# Mutating an antibody Fv against a Pseudomonas LysR-type domain

The surface this antibody covers is mostly helical, with neighbouring strands along one side. It belongs to an HTH LysR-type domain-containing protein from an unclassified Pseudomonas.

Target sequence: MKTESIKAVSEEEIRLDTNIFSEIDLNLMVTFLVIYEELNVSRTADKLGVTQPAVSNALVRLRAHFNDVLFERTRGGVKPTPRAEVLCNELKPAMNSIQLVLNRDRFIAHQRSEEAT

Starting Fv: VH: EVQLQESGPSLVKPSQTLSLTCSVTGDSIDDDLWSWIRKFPGNKLEYMGYIDFFGDKLYHPSLKSRISITRDTSKNQYYLQLNSVTTEDTATYYCASQINGVWGAGTTVTVSS VL: DIVLTQSPATLSVTPGDSVSLSCRASQSVSDYLHWYQQKSHESPRLLIKYASQSVSGIPSRFSGSGSGTDFTLSINSVETEDFGMYFCQQVGGSSWTFGGGTKLEIK

Predicted complex (target, then binder):
């Protein structure tokens, strides 16, 4: 477990490392989680409203970035790898936090629109 | 590292089926999108389709009625079958690893009576 | 199909020159654009993936830029082994397509 001093954390506000984020499209994290849920390229494409080649290409980029196959074919269908399971557990809380922020702003905007009517 | 080699006939008659094999070394066939691409006289490249990590296929719509891409994981090979060929199918055919960007040497197929 | 238009069709240069090759898509492909080099009697070689990402084993004089519809491959200080054909490929649409190519030749 890495711990930094309380002062260092407090004085070093969140600074985005743009190099890390420029290496991969963050929307691929959403695609990863939907593939994890559906275990099927076609259903993932349907859920995301994109084409099957777009999902396949997203998985190519995900595999390259994380240096893991992430999902593999078995006799019973598609299964996540151990690495994909870890990634899912790490990404779900982060993406859920982002989703809550976006939903809050959408709820506030909808309330303002109804009040103006 | 990853190497691909096409094999198959160099001459096919119109209305017959073109069958090509791609032999892959240095990687498992299960670990990539495996493409077939052809280059026509005049240097036009056409992406024909792929077989993915799960064995699912996607074909270019113009070829969908005539094309089949399959694989044999025990031989580490994948295959192209193109039915009902015409002289317009004369081209150099390449197999390729989509992730690694590695192409085979290519095989020229002439469709002629 | 998404049409990729490469320009110029031919580019004549002296070794040591720096050059830029253009690829324009008929509709946005985001960053789903790859660049390949093909020399005479060889198979294509991947140079740049996803518009601007480097590829292992490719000299650093090759770089890519652009997003959406307009893409550029740059070669800083062309070397004699760089002459040949250059193709772009989009993988953003429902059908994947290649550009018509740019021939890089010695002046």
């Amino acid at each position: 477990m890495k711990t930094e001093s309380i002062k260092a954390v407090s004085e070093e506000e969140i600074r985005l490392d743009t190099n890390i984020f420029s290496e991969i499209d963050l929307n691929l994290m959403v695609t990863f989680l939907v593939i994890y849920e559906e275990l099927n390229v076609s259903r993932t494409a349907d859920k995301l409203g994109v084409t099957q080649p777009a999902v396949s290409n997203a998985l190519v980029r995900l595999r390259a970035h994380f240096n893991d196959v992430l999902f593999e074919r078995t006799r019973g269908g598609v299964k996540p790898t151990p690495r994909a399971e870890v990634l899912c557990n790490e990404l779900k809380p982060a993406m859920n936090s982002i989703q809550l922020v976006l939903n809050r702003d959408r709820f506030i905007a909808h309330q303002r629109s109804e009040e103006a009517t | 590292e990853v190497q691909l080699q096409e094999s198959g006939p160099s001459l096919v008659k119109p209305s017959q089926t073109l069958s090509l094999t791609c032999s892959v070394t240095g990687d498992s066939i299960d670990d990539d999108l495996w493409s077939w691409i052809r280059k026509f006289p005049g240097n036009k490249l056409e992406y024909m389709g792929y077989i993915d990590f799960f064995g699912d296929k996607l074909y270019h719509p113009s070829l969908k009625s005539r094309i089949s891409i399959t694989r044999d994981t025990s031989k580490n090979q994948y295959y192209l079958q193109l039915n009902s060929v015409t002289t317009e199918d004369t081209a150099t055919y390449y197999c390729a690893s989509q992730i690694n960007g590695v192409w085979g040497a290519g095989t020229t197929v002439t469709v002629s009576s | 199909d998404i049409v990729l238009t490469q320009s110029p069709a031919t580019l004549s240069v002296t070794p040591g020159d720096s050059v830029s090759l253009s690829c324009r898509a008929s509709q946005s492909v985001s960053d789903y654009l790859h660049w390949y080099q093909q020399k005479s009697h060889e198979s294509p070689r991947l140079l740049i993936k996803y518009a601007s990402q480097s590829v292992s084993g490719i000299p650093s004089r090759f770089s890519g830029s652009g997003s959406g519809t307009d893409f550029t491959l740059s070669i800083n200080s062309v070397e004699t082994e760089d002459f040949g054909m250059y193709f772009c490929q989009q993988v953003g649409g429902s059908s994947w397509t290649f550009g018509g190519g740019t021939k890089l030749e010695i002046k």

All structures and outcomes here are computed predictions, not measurements. Binder residues are marked HC (heavy chain) or LC (light chain) and numbered sequentially along each chain; unmarked residues are the target's. Each candidate is made from, and compared with, the incumbent, the best design so far.

## HC Tyr50Leu and HC Ile99Val

HC Tyr50 packs against and hydrogen-bonds to Ser56, while HC Ile99 rests on Val60. The variant with Leu and Val here is predicted to be affinity-lowering, so the starting design stays.

No reliable pose emerges. Losing the hydroxyl or trimming the hydrophobic contact could be responsible, but the pair cannot be separated.

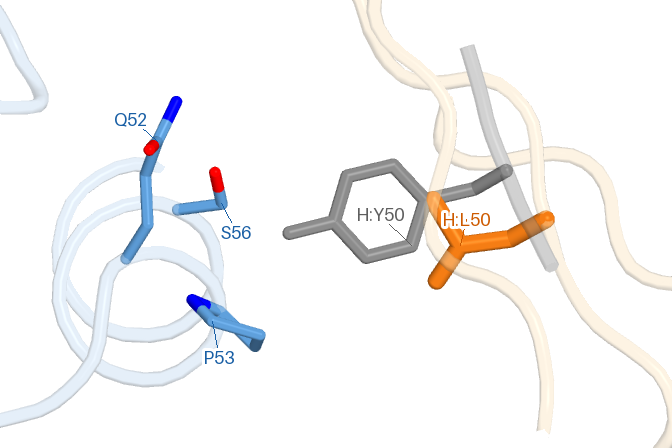
HC Tyr50Leu near the target's Gln52, Pro53 and Ser56, with the old side chain gray, the new one orange and target residues blue. Throughout, dashed lines are the polar contacts of just the one model drawn; the description keeps to bonds found in a majority of the models.

## HC Leu58Phe

HC Leu58, in CDR-H2, lies against Pro53. The Phe variant is predicted to engage the target far more strongly and becomes the incumbent.

Phe keeps that contact, and the neighbouring HC Lys57 gains a backbone hydrogen bond to Gln52. Aromatic faces stack well on proline rings, which may help seat the loop.

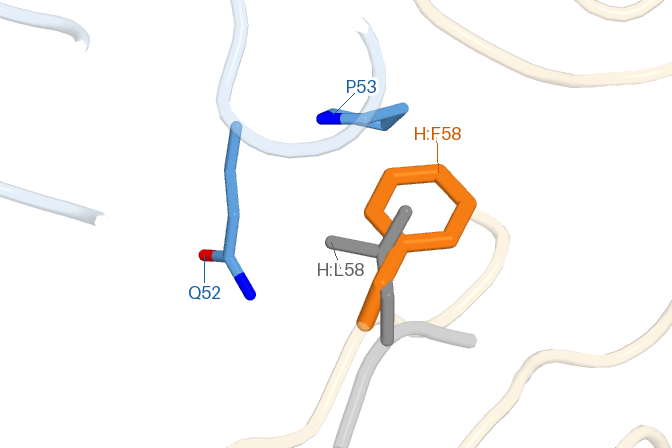
HC Leu58Phe with the target's Gln52 and Pro53.

## HC Asp30Glu and LC Tyr32Glu

HC Asp30 has no steady target contact, while LC Tyr32 packs against Asn57 and Arg61. Once both become Glu, the modelled interaction is strengthened, and both are carried forward.

LC Glu32 hydrogen-bonds to Asn57 and forms a salt bridge with Arg61, whereas HC Glu30 only grazes Arg63. LC Tyr50 gains a hydrogen bond to Asn57 as the LC Val91 backbone loses one. A carboxylate plausibly suits this polar, positive patch, though neither mutation can take sole credit.

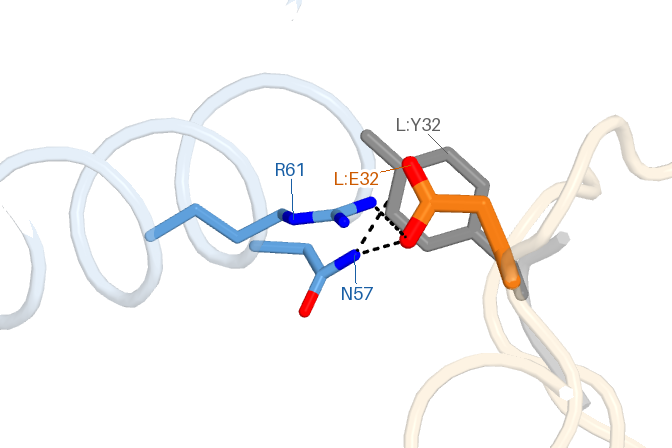
LC Tyr32Glu with the target's Asn57 and Arg61.

## LC Asp31Glu

LC Asp31, in CDR-L1, makes a salt bridge with Arg61. The predicted effect of changing it to Glu is weaker binding, so Asp stays.

Glu hardly reaches Arg61 despite carrying the same charge. Its extra methylene probably moves the carboxylate out of position.

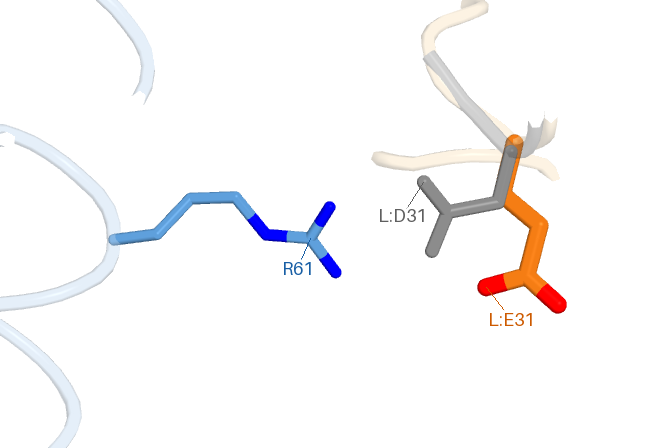
LC Asp31Glu with the target's Arg61.

## LC Glu32Phe

LC Glu32 bonds to both Asn57 and Arg61. The Phe variant's predicted binding falls far below the incumbent's, and it is dropped.

The complex has no dependable pose. Phe lacks the polar tip that both Glu and the original Tyr offer, which may matter beside these residues.

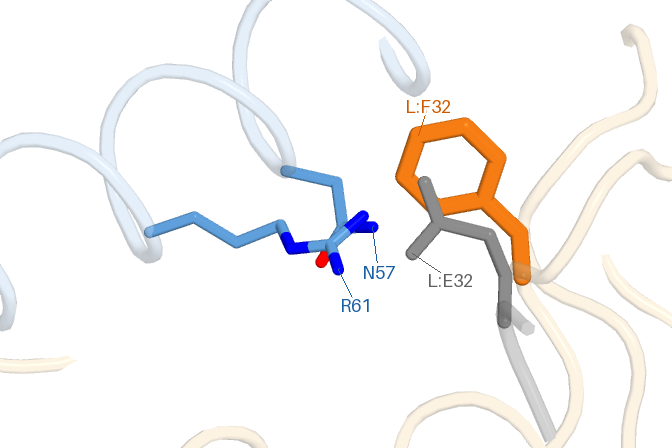
LC Glu32Phe with the target's Asn57 and Arg61.

## HC Tyr50Glu and LC Gly93Leu

HC Tyr50 covers Pro53 and Ser56, hydrogen-bonding to the latter, and LC Gly93 just brushes Thr51. The Glu and Leu variant is predicted to be strongly affinity-lowering, and neither mutation is kept.

HC Glu50 touches Pro53 but loses Ser56, and LC Trp96 comes off Pro53. LC Leu93 only skims Val50, Thr51 and Ala54. Removing the aromatic ring plausibly loosens this cluster, although the Leu may contribute.

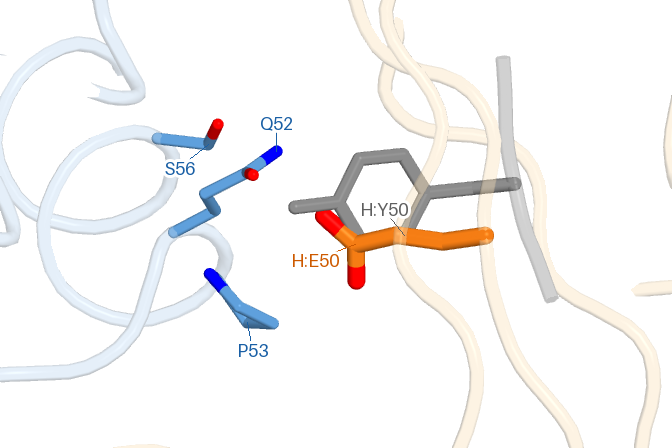
HC Tyr50Glu with the target's Gln52, Pro53 and Ser56.

## HC Gly55Met

HC Gly55, in CDR-H2, makes no lasting contact with the target. The Met variant is expected to engage much less strongly than the incumbent, so Gly remains.

Met does pack against Arg73, so the contacts do not explain the loss. Perhaps the loop needs a backbone shape that glycine adopts most easily.

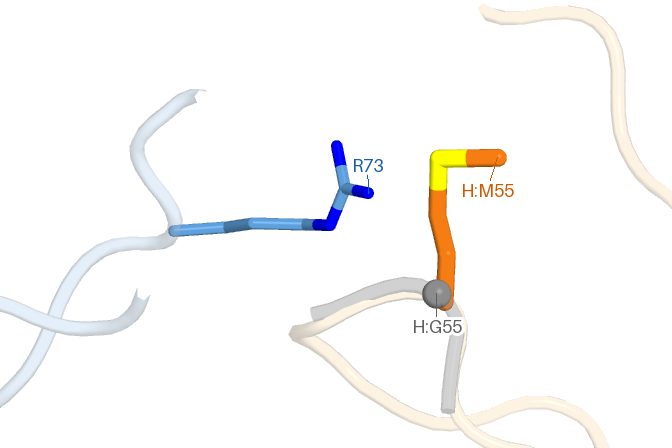
HC Gly55Met with the target's Arg73.

## LC Glu32Asp and LC Val91Ala

LC Glu32 spans Asn57 and Arg61, while LC Val91 scarcely touches Asn57. Once both are shortened, to Asp and Ala, the modelled interaction is severely undermined, and the incumbent stands.

LC Asp32 only grazes its former partners, and LC Tyr50 loses its hydrogen bond to Asn57. A backbone hydrogen bond from LC Ala91 to Asn57 and packing of HC Phe58 on Gln52 do not compensate. Asp may be too short, but the Ala could share the blame.

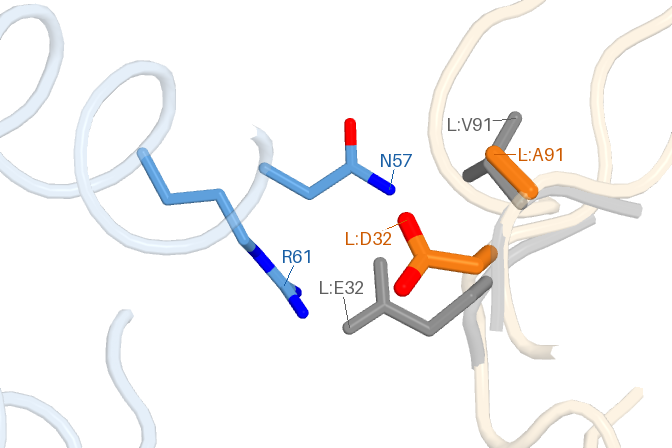
LC Glu32Asp and LC Val91Ala with the target's Asn57 and Arg61.

## LC Val91Ser

This candidate changes only LC Val91, the CDR-L3 residue at the fringe of Asn57. The expected effect of Ser is that binding gets weaker, so Val is retained.

Ser gains a backbone hydrogen bond to Asn57, which leaves the decline unexplained. Val's branched bulk may support nearby side chains in a way that neither Ser nor Ala can.

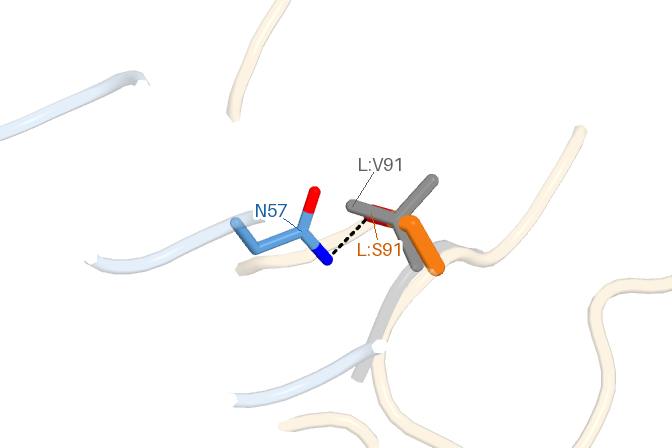
LC Val91Ser with the target's Asn57.

## LC Trp96Phe

LC Trp96, also in CDR-L3, rests on Pro53. The Phe variant's predicted binding roughly parallels the incumbent's, and Trp stays.

Phe packs against Pro53 and Asn57. HC Phe58 now reaches Gln52, LC Val91 meets Asn57, and the LC Gly93 backbone hydrogen-bonds to Thr51. These additions bring no clear gain, and either ring seems adequate here.

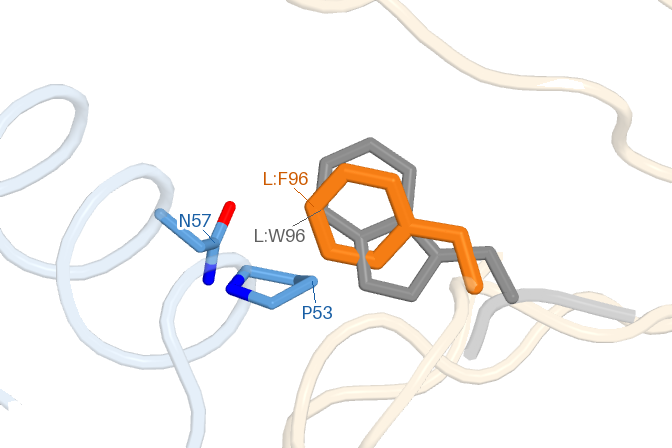
LC Trp96Phe with the target's Pro53 and Asn57.

## HC Gly55Arg and LC Tyr50Asn

HC Gly55 has no steady partner, while LC Tyr50 lies across Asn57 and Arg61 and hydrogen-bonds to Asn57. The Arg and Asn variant is predicted to be sharply affinity-lowering and is set aside.

HC Arg55 brings positive charge close to Arg73, and HC Phe54 loses its packing on Glu72 and Arg73. LC Asn50 keeps only Arg61, and the LC Glu32 salt bridge disappears. HC Asp31 gains contacts with Arg63 and Val69, as does LC Val91 with Asn57. Repulsion, the missing glycine and the lost ring are all plausible causes.

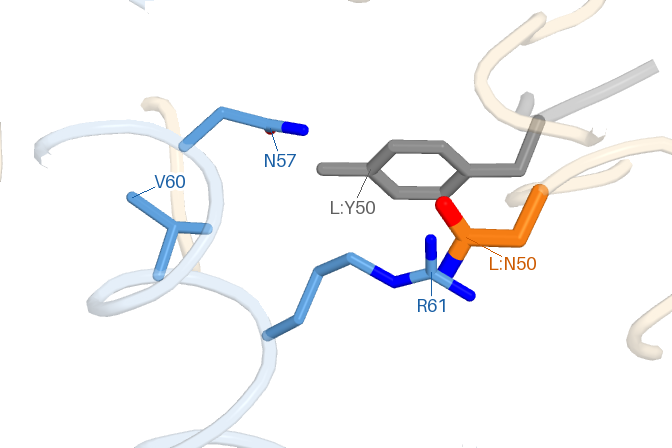
LC Tyr50Asn with the target's Asn57, Val60 and Arg61.

## HC Ile99Trp

HC Ile99, in CDR-H3, sits against Val60. The Trp variant is expected to engage the target far less strongly, so Ile remains.

The prediction yields no trustworthy pose. An indole may be too bulky this close to the helix.

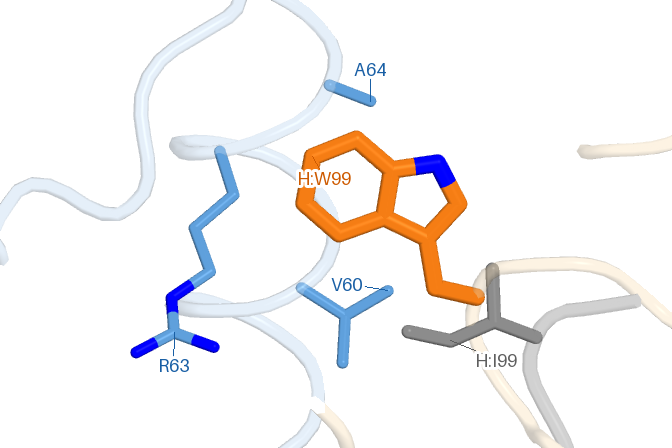
HC Ile99Trp with the target's Val60, Arg63 and Ala64.

## HC Leu33Phe

HC Leu33, in CDR-H1, nestles against Ser56 and Val60. Once it becomes Phe, the modelled interaction is greatly undermined, and the mutation is discarded.

Again the pose is uncertain. A rigid ring may not fit the space that Leu fills.

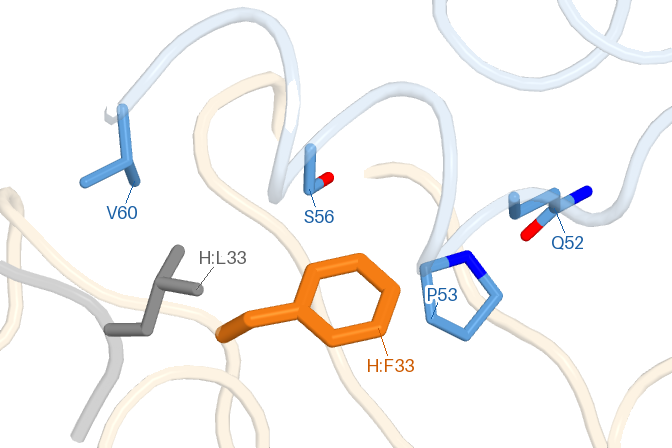
HC Leu33Phe with the target's Gln52, Pro53, Ser56 and Val60.

## LC Tyr50Trp

LC Tyr50, in CDR-L2, covers Asn57 and Arg61 and hydrogen-bonds to Asn57. The predicted effect of Trp is stronger binding, and this candidate becomes the incumbent.

Trp packs on both residues without that hydrogen bond, while LC Val91 gains packing and a backbone hydrogen bond to Asn57. The LC Glu32 salt bridge is lost. A broader ring against the flat amide and guanidinium groups may outweigh these losses.

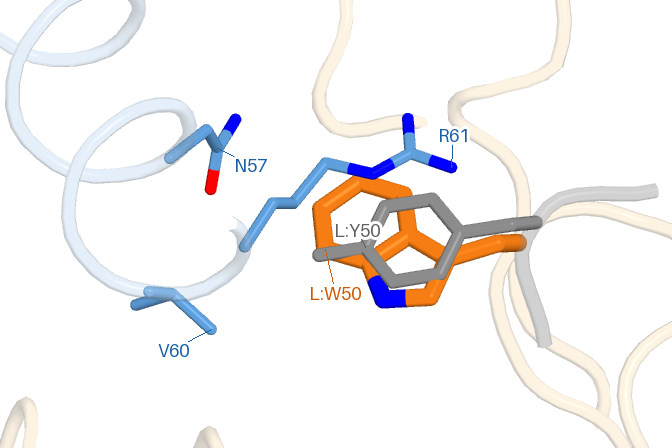
LC Tyr50Trp with the target's Asn57, Val60 and Arg61.

## HC Phe54Ile

HC Phe54 packs among Val41, Leu59, Phe71, Glu72, Arg73 and Val78, and its backbone hydrogen-bonds to Arg73. The Ile variant's predicted binding underperforms the incumbent's by a wide margin, so Phe stays.

Ile keeps the hydrogen bond but loses packing on Leu59 and Arg73, and HC Leu33 slips off Ser56. It probably cannot fill this pocket between helices and strands.

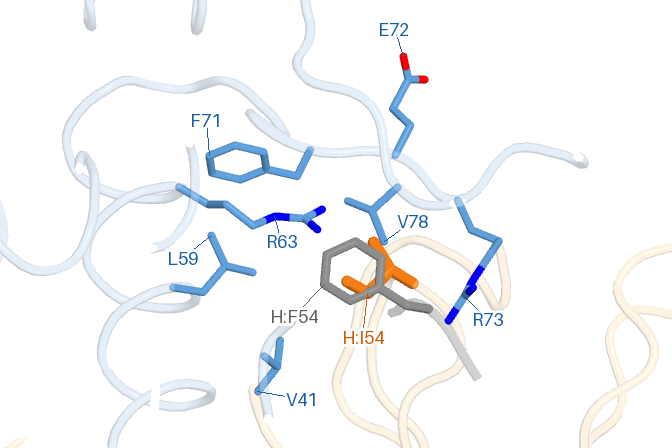
HC Phe54Ile with the target's Val41, Leu59, Arg63, Phe71, Glu72, Arg73 and Val78.

## The resulting design

The best design carries HC Asp30Glu, HC Leu58Phe, LC Tyr32Glu and LC Tyr50Trp. Its modelled interface is confident, and it is predicted to bind far better than the start.

Final Fv: VH: EVQLQESGPSLVKPSQTLSLTCSVTGDSIEDDLWSWIRKFPGNKLEYMGYIDFFGDKFYHPSLKSRISITRDTSKNQYYLQLNSVTTEDTATYYCASQINGVWGAGTTVTVSS VL: DIVLTQSPATLSVTPGDSVSLSCRASQSVSDELHWYQQKSHESPRLLIKWASQSVSGIPSRFSGSGSGTDFTLSINSVETEDFGMYFCQQVGGSSWTFGGGTKLEIK

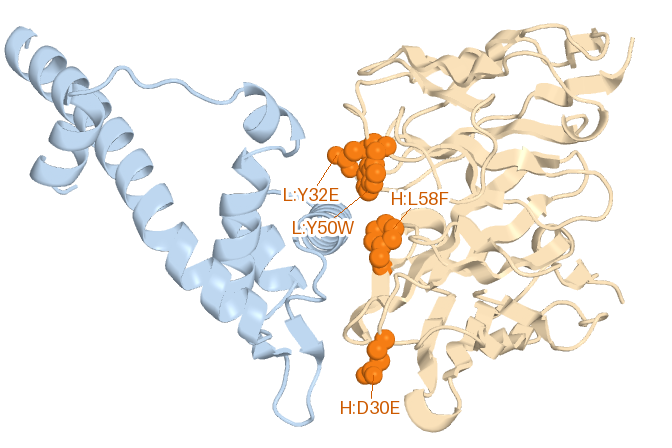
The final complex, with the target pale blue, the binder pale orange and side chains that differ from the start as orange spheres.

## What this target wants from a binder

The predictions favor aromatic rings at the main packing sites. HC Phe54 fills the pocket by Leu59 and Phe71, HC Phe58 and Trp or Phe at LC 96 cover Pro53, and HC Tyr50 bonds to Ser56. Around Val60, alongside HC Phe53, they favor the medium aliphatic side chains of HC Leu33 and HC Ile99.

At Asn57 and Arg61, they favor a broad ring at LC 50, Val at LC 91, Asp at LC 31 and Glu at LC 32. That Glu ends up keeping its hydrogen bond to Asn57 without the salt bridge.

They disfavor large rings at HC 33 and HC 99, a nonpolar ring at LC 32, and replacing HC Gly55 with a long side chain. Candidates that exchange Asp for Glu, or the reverse, in CDR-L1 also fare poorly, suggesting that reach matters as well as charge.